The surface covered by the binder in this study was a mostly helical face of an anti-sigma factor antagonist from an unclassified member of the Spirochaetota. The binder was a nanobody of 126 residues. All structures and outcomes came from computation, and none was measured by experiment.

Target sequence, possibly one domain of the protein: MVMRMKVSSEKKEKYTLISVKGTLSIENISPFEALLNKTVEEKSHILIDLSELTFIDSSSLGIIVVYFTKSERNERNFALLNVNPDIMQMFRITGLDKRIKIFRDDREAEAALGLGS

Starting nanobody: QVQLVESGGGLVQAGGSLRLSCAASGRTFSIDVLGWFRQAQGKEREFVATIRLSDGKIYYTNSVKGRFTISRDDATNTVYLQMNSLKPEDTAIYYCAAIRLRDDYLGRIYLIKFYWGQGTQVTVSS

Predicted complex (target, then binder):
């Protein structure tokens, strides 16, 4: 519990939901990256809930891009949910908001991406 | 390669003002975003203000809106941060940042490279 980050996943019928709490930085990203890698290798659609994310550094943004790119190669969805205004600004200044789909919640994403039951 | 040199930091009373400068040199034609980040003791480095060079779009973090103004001198590749109504919570090392955003021509890879200055200390006393 030295790191201020928690990550979990929930496998849904048509996608995997990954949830991140706390801060993402190069020093603590390994569990998140491992989960991303596992989910991409399973060729699952991925939704990432960022509602409890309070900080993200530039290296962590790069990691998100790597796995987004791999998901696109697998023809699988990769989208972000519940991005608060401060985190959204990081996506805007890097242009990732124009590359990666961002939704307000899981219902919106499921409707837009055809991932609902 | 890009070099960034900050100046203008210092000690100021709450309510005061400071103006930071950052001169960018080297291969600056490849830079897409210039701006400022800051790091308070014991905290992560955070976004403060940026200018996208292609269209002049400006972003501010919410805690500085209305108090800080970013501007740029295209002729000298210098970016400025005018900091007004300073508060003790603005105390931090302020870093100039340059960001290169790269797409491959197939649209499959999005590369983000950050360049950082050495930082300049801003201390706001109450």
């Amino acid at each position: 519990m030295v790191m201020r980050m928690k990550v979990s996943s929930e496998k849904k019928e048509k996608y995997t939901l990954i949830s991140v709490k706390g801060t993402l930085s190069i020093e603590n990203i390994s569990p998140f990256e491992a989960l991303l890698n596992k989910t991409v290798e399973e060729k699952s659609h991925i939704l990432i809930d960022l509602s409890e994310l309070t900080f993200i550094d530039s290296s962590s943004l790069g990691i998100i891009v790597v796995y987004f790119t791999k998901s696109e190669r697998n023809e699988r969805n990769f989208a972000l949910l519940n991005v608060n205004p401060d985190i959204m600004q990081m996506f805007r200044i890097t242009g990732l908001d124009k590359r990666i789909k961002i939704f307000r919640d899981d219902r919106e994403a499921e409707a837009a991406l055809g991932l609902g039951s | 390669q890009v070099q960034l040199v900050e100046s203008g930091g210092g000690l100021v009373q709450a309510g005061g003002s400071l103006r930071l400068s950052c001169a960018a040199s080297g291969r600056t034609f490849s830079i897409d975003v210039l701006g400022w980040f800051r790091q308070a003791q014991g905290k992560e480095r955070e976004f403060v203000a940026t200018i996208r060079l292609s269209d002049g779009k400006i972003y501010y973090t919410n805690s500085v809106k209305g108090r800080f103004t970013i501007s740029r001198d295209d002729a000298t590749n210098t970016v400025y941060l005018q900091m007004n109504s300073l508060k003790p919570e603005d105390t931090a090392i302020y870093y100039c940042a340059a960001i290169r955003l790269r797409d491959d021509y197939l649209g499959r890879i999005y590369l983000i490279k950050f360049y950082w200055g050495q930082g300049t200390q801003v201390t706001v006393s109450s």

Residues are numbered sequentially along each chain, without an antibody numbering scheme. The covered face ran from the target's Phe55 to Ile100 and mixed nonpolar side chains with basic ones. The nanobody met it with CDR2, CDR3 and part of its framework. Each round made one mutation in the incumbent, the best design so far.

## Round 1: L101P

L101P made for a worse predicted binder. Leu101, in the nanobody's CDR3, had rested against the target's Thr94, and the proline variant could not be placed reliably on the target. Proline shortens the side chain and restricts the backbone, either of which may have unsettled the loop.

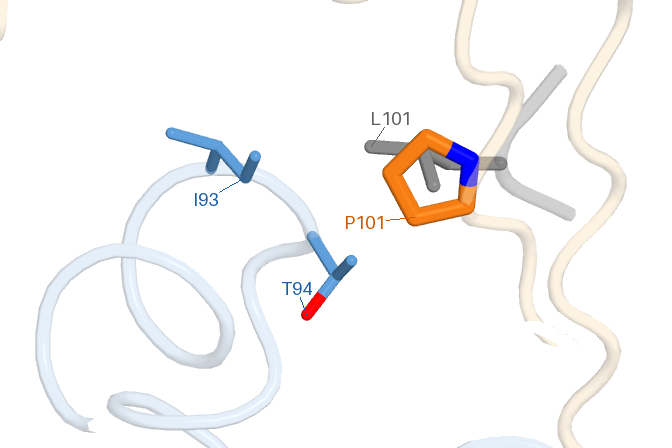
L101P is shown near the target's Ile93 and Thr94, with the old side chain gray, the new one orange and target residues blue. In every panel, a dashed line is a polar contact in that particular model; only those that persist from model to model count as bonds in the text.

## Round 2: T50D

According to the prediction, the T50D variant bound less well than the incumbent. Thr50 in CDR2 had lain against the target's Ile93; with aspartate, the arrangement of the complex became uncertain. A carboxylate is costly to bury beside a hydrocarbon side chain, which probably contributed.

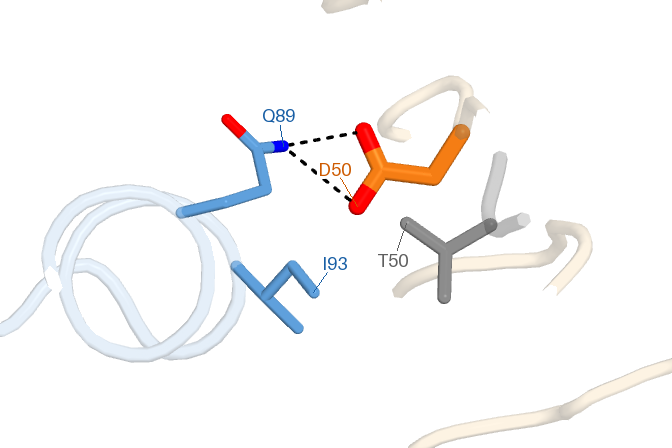
T50D is shown beside the target's Gln89 and Ile93.

## Round 3: Y110L

With Y110L, the modelled binder held the target more firmly, and the variant became the incumbent. Tyr110 in CDR3 had hydrogen-bonded to the backbone of the target's Thr94 and leaned on Leu96 and Arg99. Leucine gave up that bond, kept both neighbours, reached Val65 and Phe68, and formed a backbone hydrogen bond with Thr69.

Elsewhere, the binder's Phe114 gained the target's Leu61, while Thr50 lost its packing against Ile93 and Leu101 against Thr94. A compact aliphatic side chain apparently suited this largely nonpolar patch well enough to outweigh the losses.

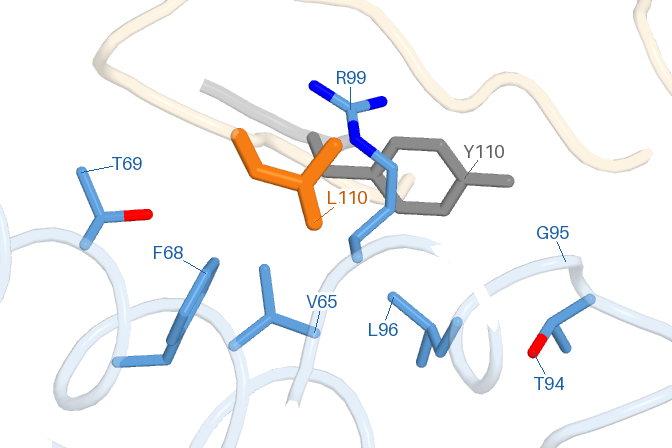
Y110L is shown among the target's Val65, Phe68, Thr69, Thr94, Leu96 and Arg99.

## Round 4: I109Y

Computed binding was essentially unaltered by I109Y, so the incumbent stayed. Both side chains at this CDR3 position lay against the target's Thr69 and Arg73. The binder's Thr50 recovered Ile93 as Phe114 lost Leu61. The site seemed to accept a ring without rewarding it.

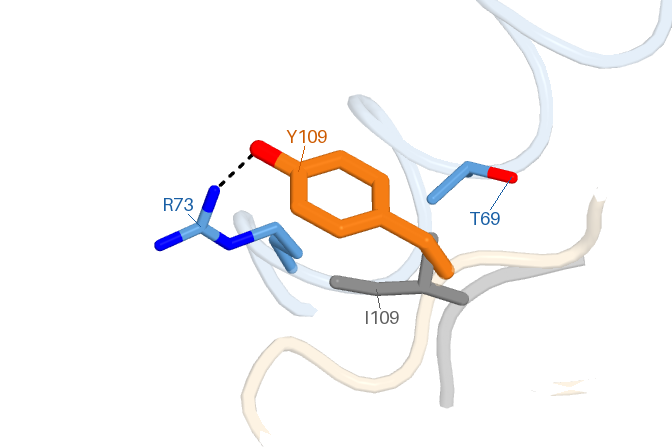
I109Y is shown with the target's Thr69 and Arg73.

## Round 5: Y59L

Y59L fell far short of the incumbent in predicted binding. Leucine at this CDR2 position touched the same target residues as tyrosine, Arg92 and Ile93. Although Thr50 regained Ile93, the binder's Leu110 lost its hydrogen bond to Thr69, and its Arg108 came close to the target's Arg73, a repulsive pairing. The broad ring may have held the nanobody in an orientation that leucine could not maintain.

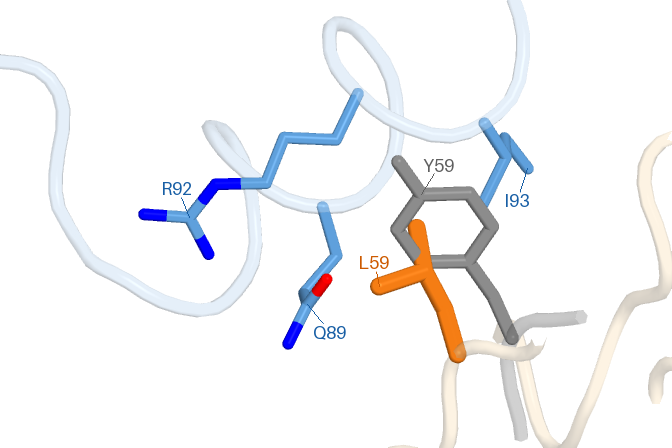
Y59L is shown with the target's Gln89, Arg92 and Ile93.

## Round 6: R52V

R52V yielded a looser binder in the model. Arg52 in CDR2 had sat near the target's Lys98, so its removal might have been expected to relieve repulsion. Valine, however, made no lasting contact with the target, and Phe114 slipped away from Leu61. The long side chain presumably offered more than its charge cost.

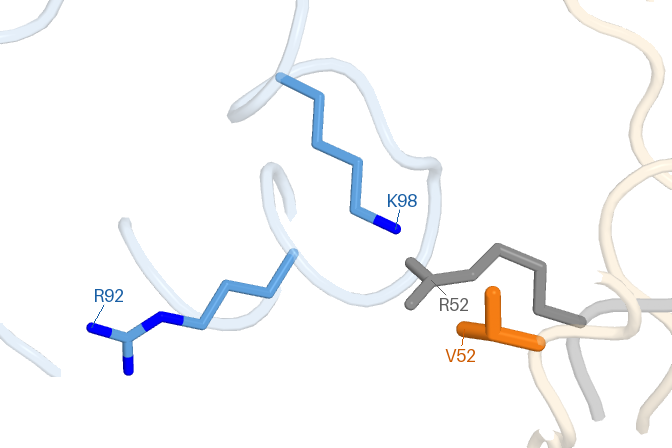
R52V is shown near the target's Arg92 and Lys98.

## Round 7: T50I

T50I made for a much worse predicted binder. In the incumbent, Thr50 only grazed the target's Ile93, yet the larger, nonpolar isoleucine left no dependable model of the complex. Taken with the aspartate result, this suggested that the site favored a small, uncharged residue.

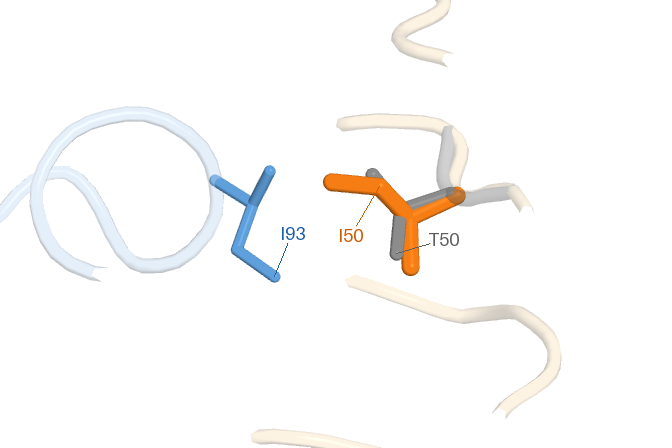
T50I is shown near the target's Ile93, with the variant laid onto the earlier design's pose.

## Round 8: L110H

According to the prediction, the L110H variant bound far more weakly than the incumbent. Leu110 had nestled among the target's Val65, Phe68, Leu96 and Arg99, whereas the histidine variant found no convincing placement. Since the larger tyrosine had been tolerated, imidazole's polarity was a likelier cause than its size.

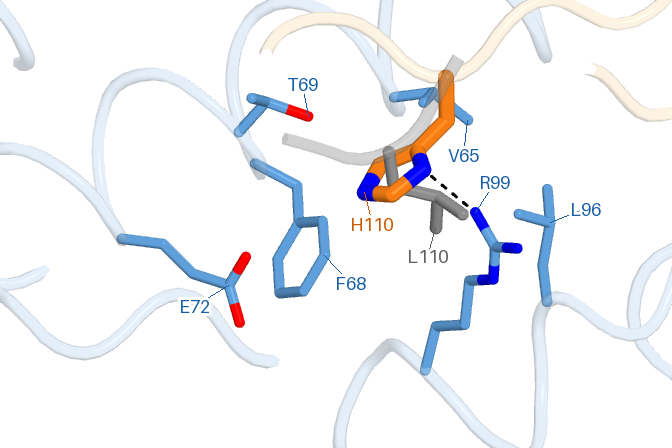
L110H is shown among the target's Val65, Phe68, Thr69, Glu72, Leu96 and Arg99.

## Round 9: V33Y

With V33Y, the binder was expected to hold the target far less firmly. Val33 in CDR1 had just brushed the target's Ile93, and tyrosine left the binding geometry unresolved. Light contact need not mean spare room, and the ring may have crowded the interface.

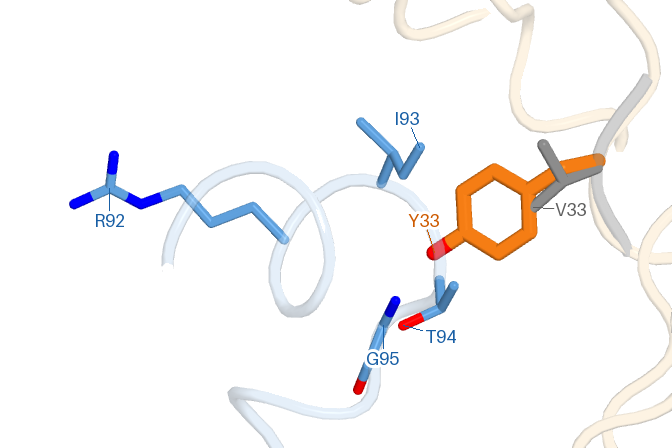
V33Y is shown by the target's Arg92, Ile93, Thr94 and Gly95, with the variant laid onto the earlier design's pose.

## Round 10: L101F

Computed binding was much weaker with L101F. By then, the binder's Leu101 lay against the target's Gly95 and Leu96. Phenylalanine preserved the nonpolar character but gave no trustworthy complex. With proline also disfavored, the site appeared to depend on leucine's particular size and flexibility.

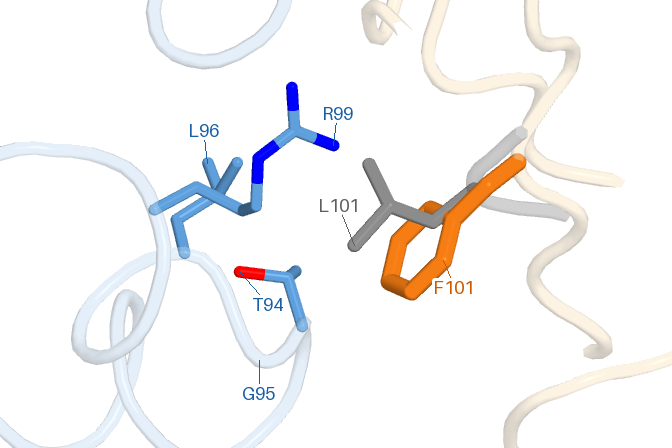
L101F is shown with the target's Thr94, Gly95, Leu96 and Arg99.

## Round 11: F114P

F114P greatly underperformed the incumbent in the prediction. Phe114, late in CDR3, had covered the target's Ser58 and Leu61, and the proline variant could not be positioned with confidence. Loss of the ring's surface, a constrained backbone, or both could have been responsible.

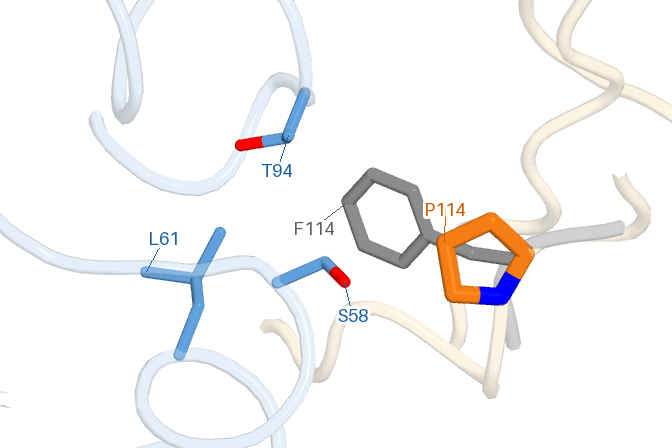
F114P is shown near the target's Ser58, Leu61 and Thr94, with the variant laid onto the earlier design's pose.

## Round 12: K57T

K57T yielded a far tighter binder in the model and became the incumbent. Neither lysine nor threonine at this CDR2 position made a persistent contact with the target. Nearby, however, the binder's Arg52 gained a hydrogen bond to the backbone of the target's Arg92, and Thr50 settled back against Ile93. The benefit seemed indirect: threonine may have steadied CDR2, or losing a positive charge may have eased the approach to a basic surface.

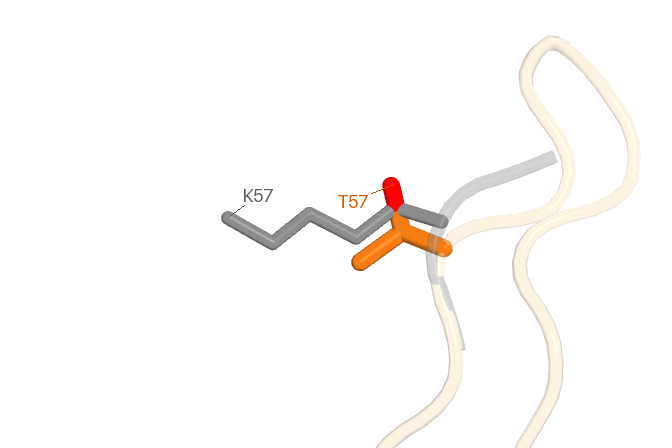
K57T is shown with no target residue close enough to be drawn.

## Round 13: F114R

F114R made for a far worse predicted binder. The phenylalanine had again been lying over the target's Ser58 and Leu61, and arginine produced no reliable binding mode. Both replacements tried here removed a broad nonpolar ring, which pointed to that surface as the valuable feature.

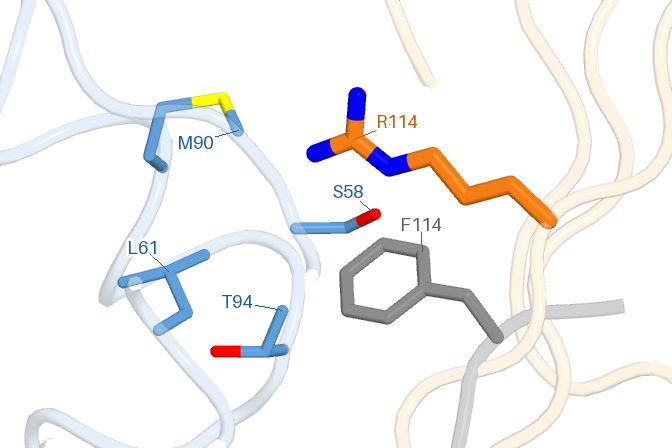
F114R is shown with the target's Ser58, Leu61, Met90 and Thr94.

## Round 14: G107T

According to the prediction, the G107T variant bound better than the incumbent and so replaced it. Gly107 in CDR3 had formed a backbone hydrogen bond with the target's Arg99 in the starting design, but no longer held any steady contact. Threonine only skimmed Arg73, while the binder's Leu110 renewed its packing against Leu96. These small changes did not fully explain the gain, though replacing glycine may have stiffened the loop.

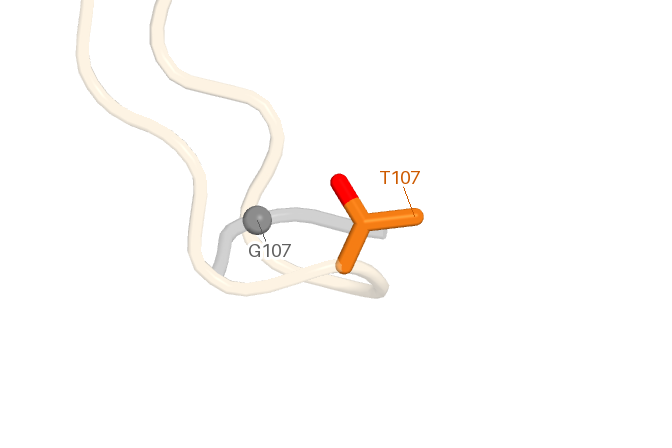
G107T is shown with the old binder laid onto the new pose and no target residue close enough to be drawn.

## Round 15: D103Y

With D103Y, the modelled binder held the target less firmly. Asp103 in CDR3 had lain against the target's Arg99 and formed a salt bridge with it. Tyrosine still touched Arg99 and added a hydrogen bond to Glu72, but this apparently did not repay the lost charge pair.

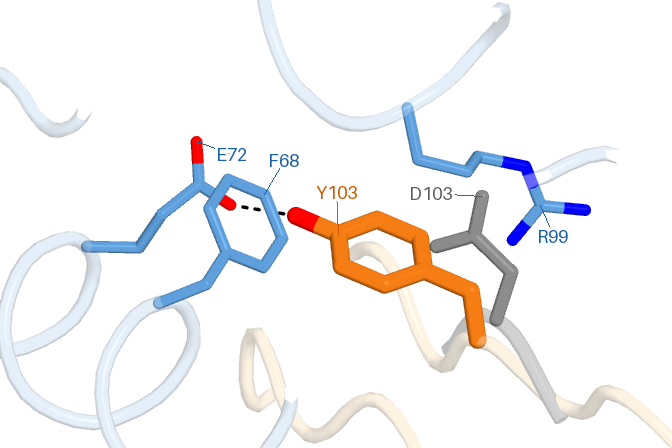
D103Y is shown with the target's Phe68, Glu72 and Arg99.

## The resulting design

The best design overall carried Y110L, K57T and G107T. Its interface was modelled with confidence, and it was predicted to bind far better than the starting nanobody.

Final nanobody: QVQLVESGGGLVQAGGSLRLSCAASGRTFSIDVLGWFRQAQGKEREFVATIRLSDGTIYYTNSVKGRFTISRDDATNTVYLQMNSLKPEDTAIYYCAAIRLRDDYLTRILLIKFYWGQGTQVTVSS

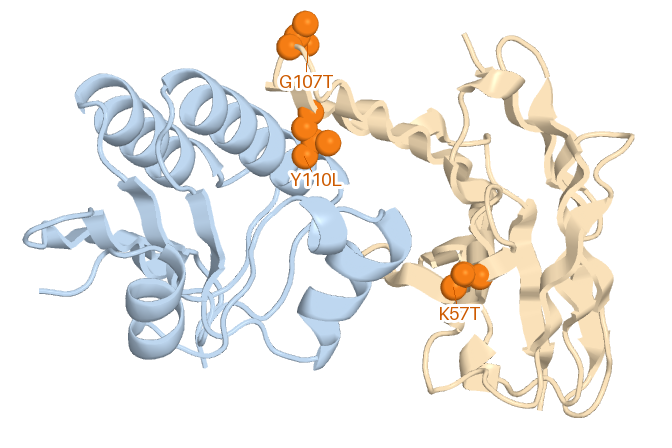
The whole final complex is shown with the target pale blue, the binder pale orange, and the side chains changed by Y110L, K57T and G107T as orange spheres.

## What the target favored

The predictions favored nonpolar side chains of well-matched shape in CDR3: leucine at binder position 110 against the target's Val65, Phe68 and Leu96, leucine at 101 against Gly95 and Leu96, and phenylalanine at 114 over Ser58 and Leu61. Aspartate at 103 supplied the countercharge to Arg99. Around the target's Arg92 and Ile93, they favored tyrosine at 59, arginine at 52, and the small Thr50 and Val33. Threonine was preferred at 57 and 107, with little or no direct contact. The binder's Phe37, Glu44, Phe47, Ile99 and Ile112 also lined the interface but were never varied.

The changes to avoid, by the same predictions, were added bulk at 33, 50 or 101, proline at 101 or 114, charge at 50 or 114, and histidine at 110. Giving up the ring at 59, the long side chain at 52 or the salt bridge at 103 was also disfavored.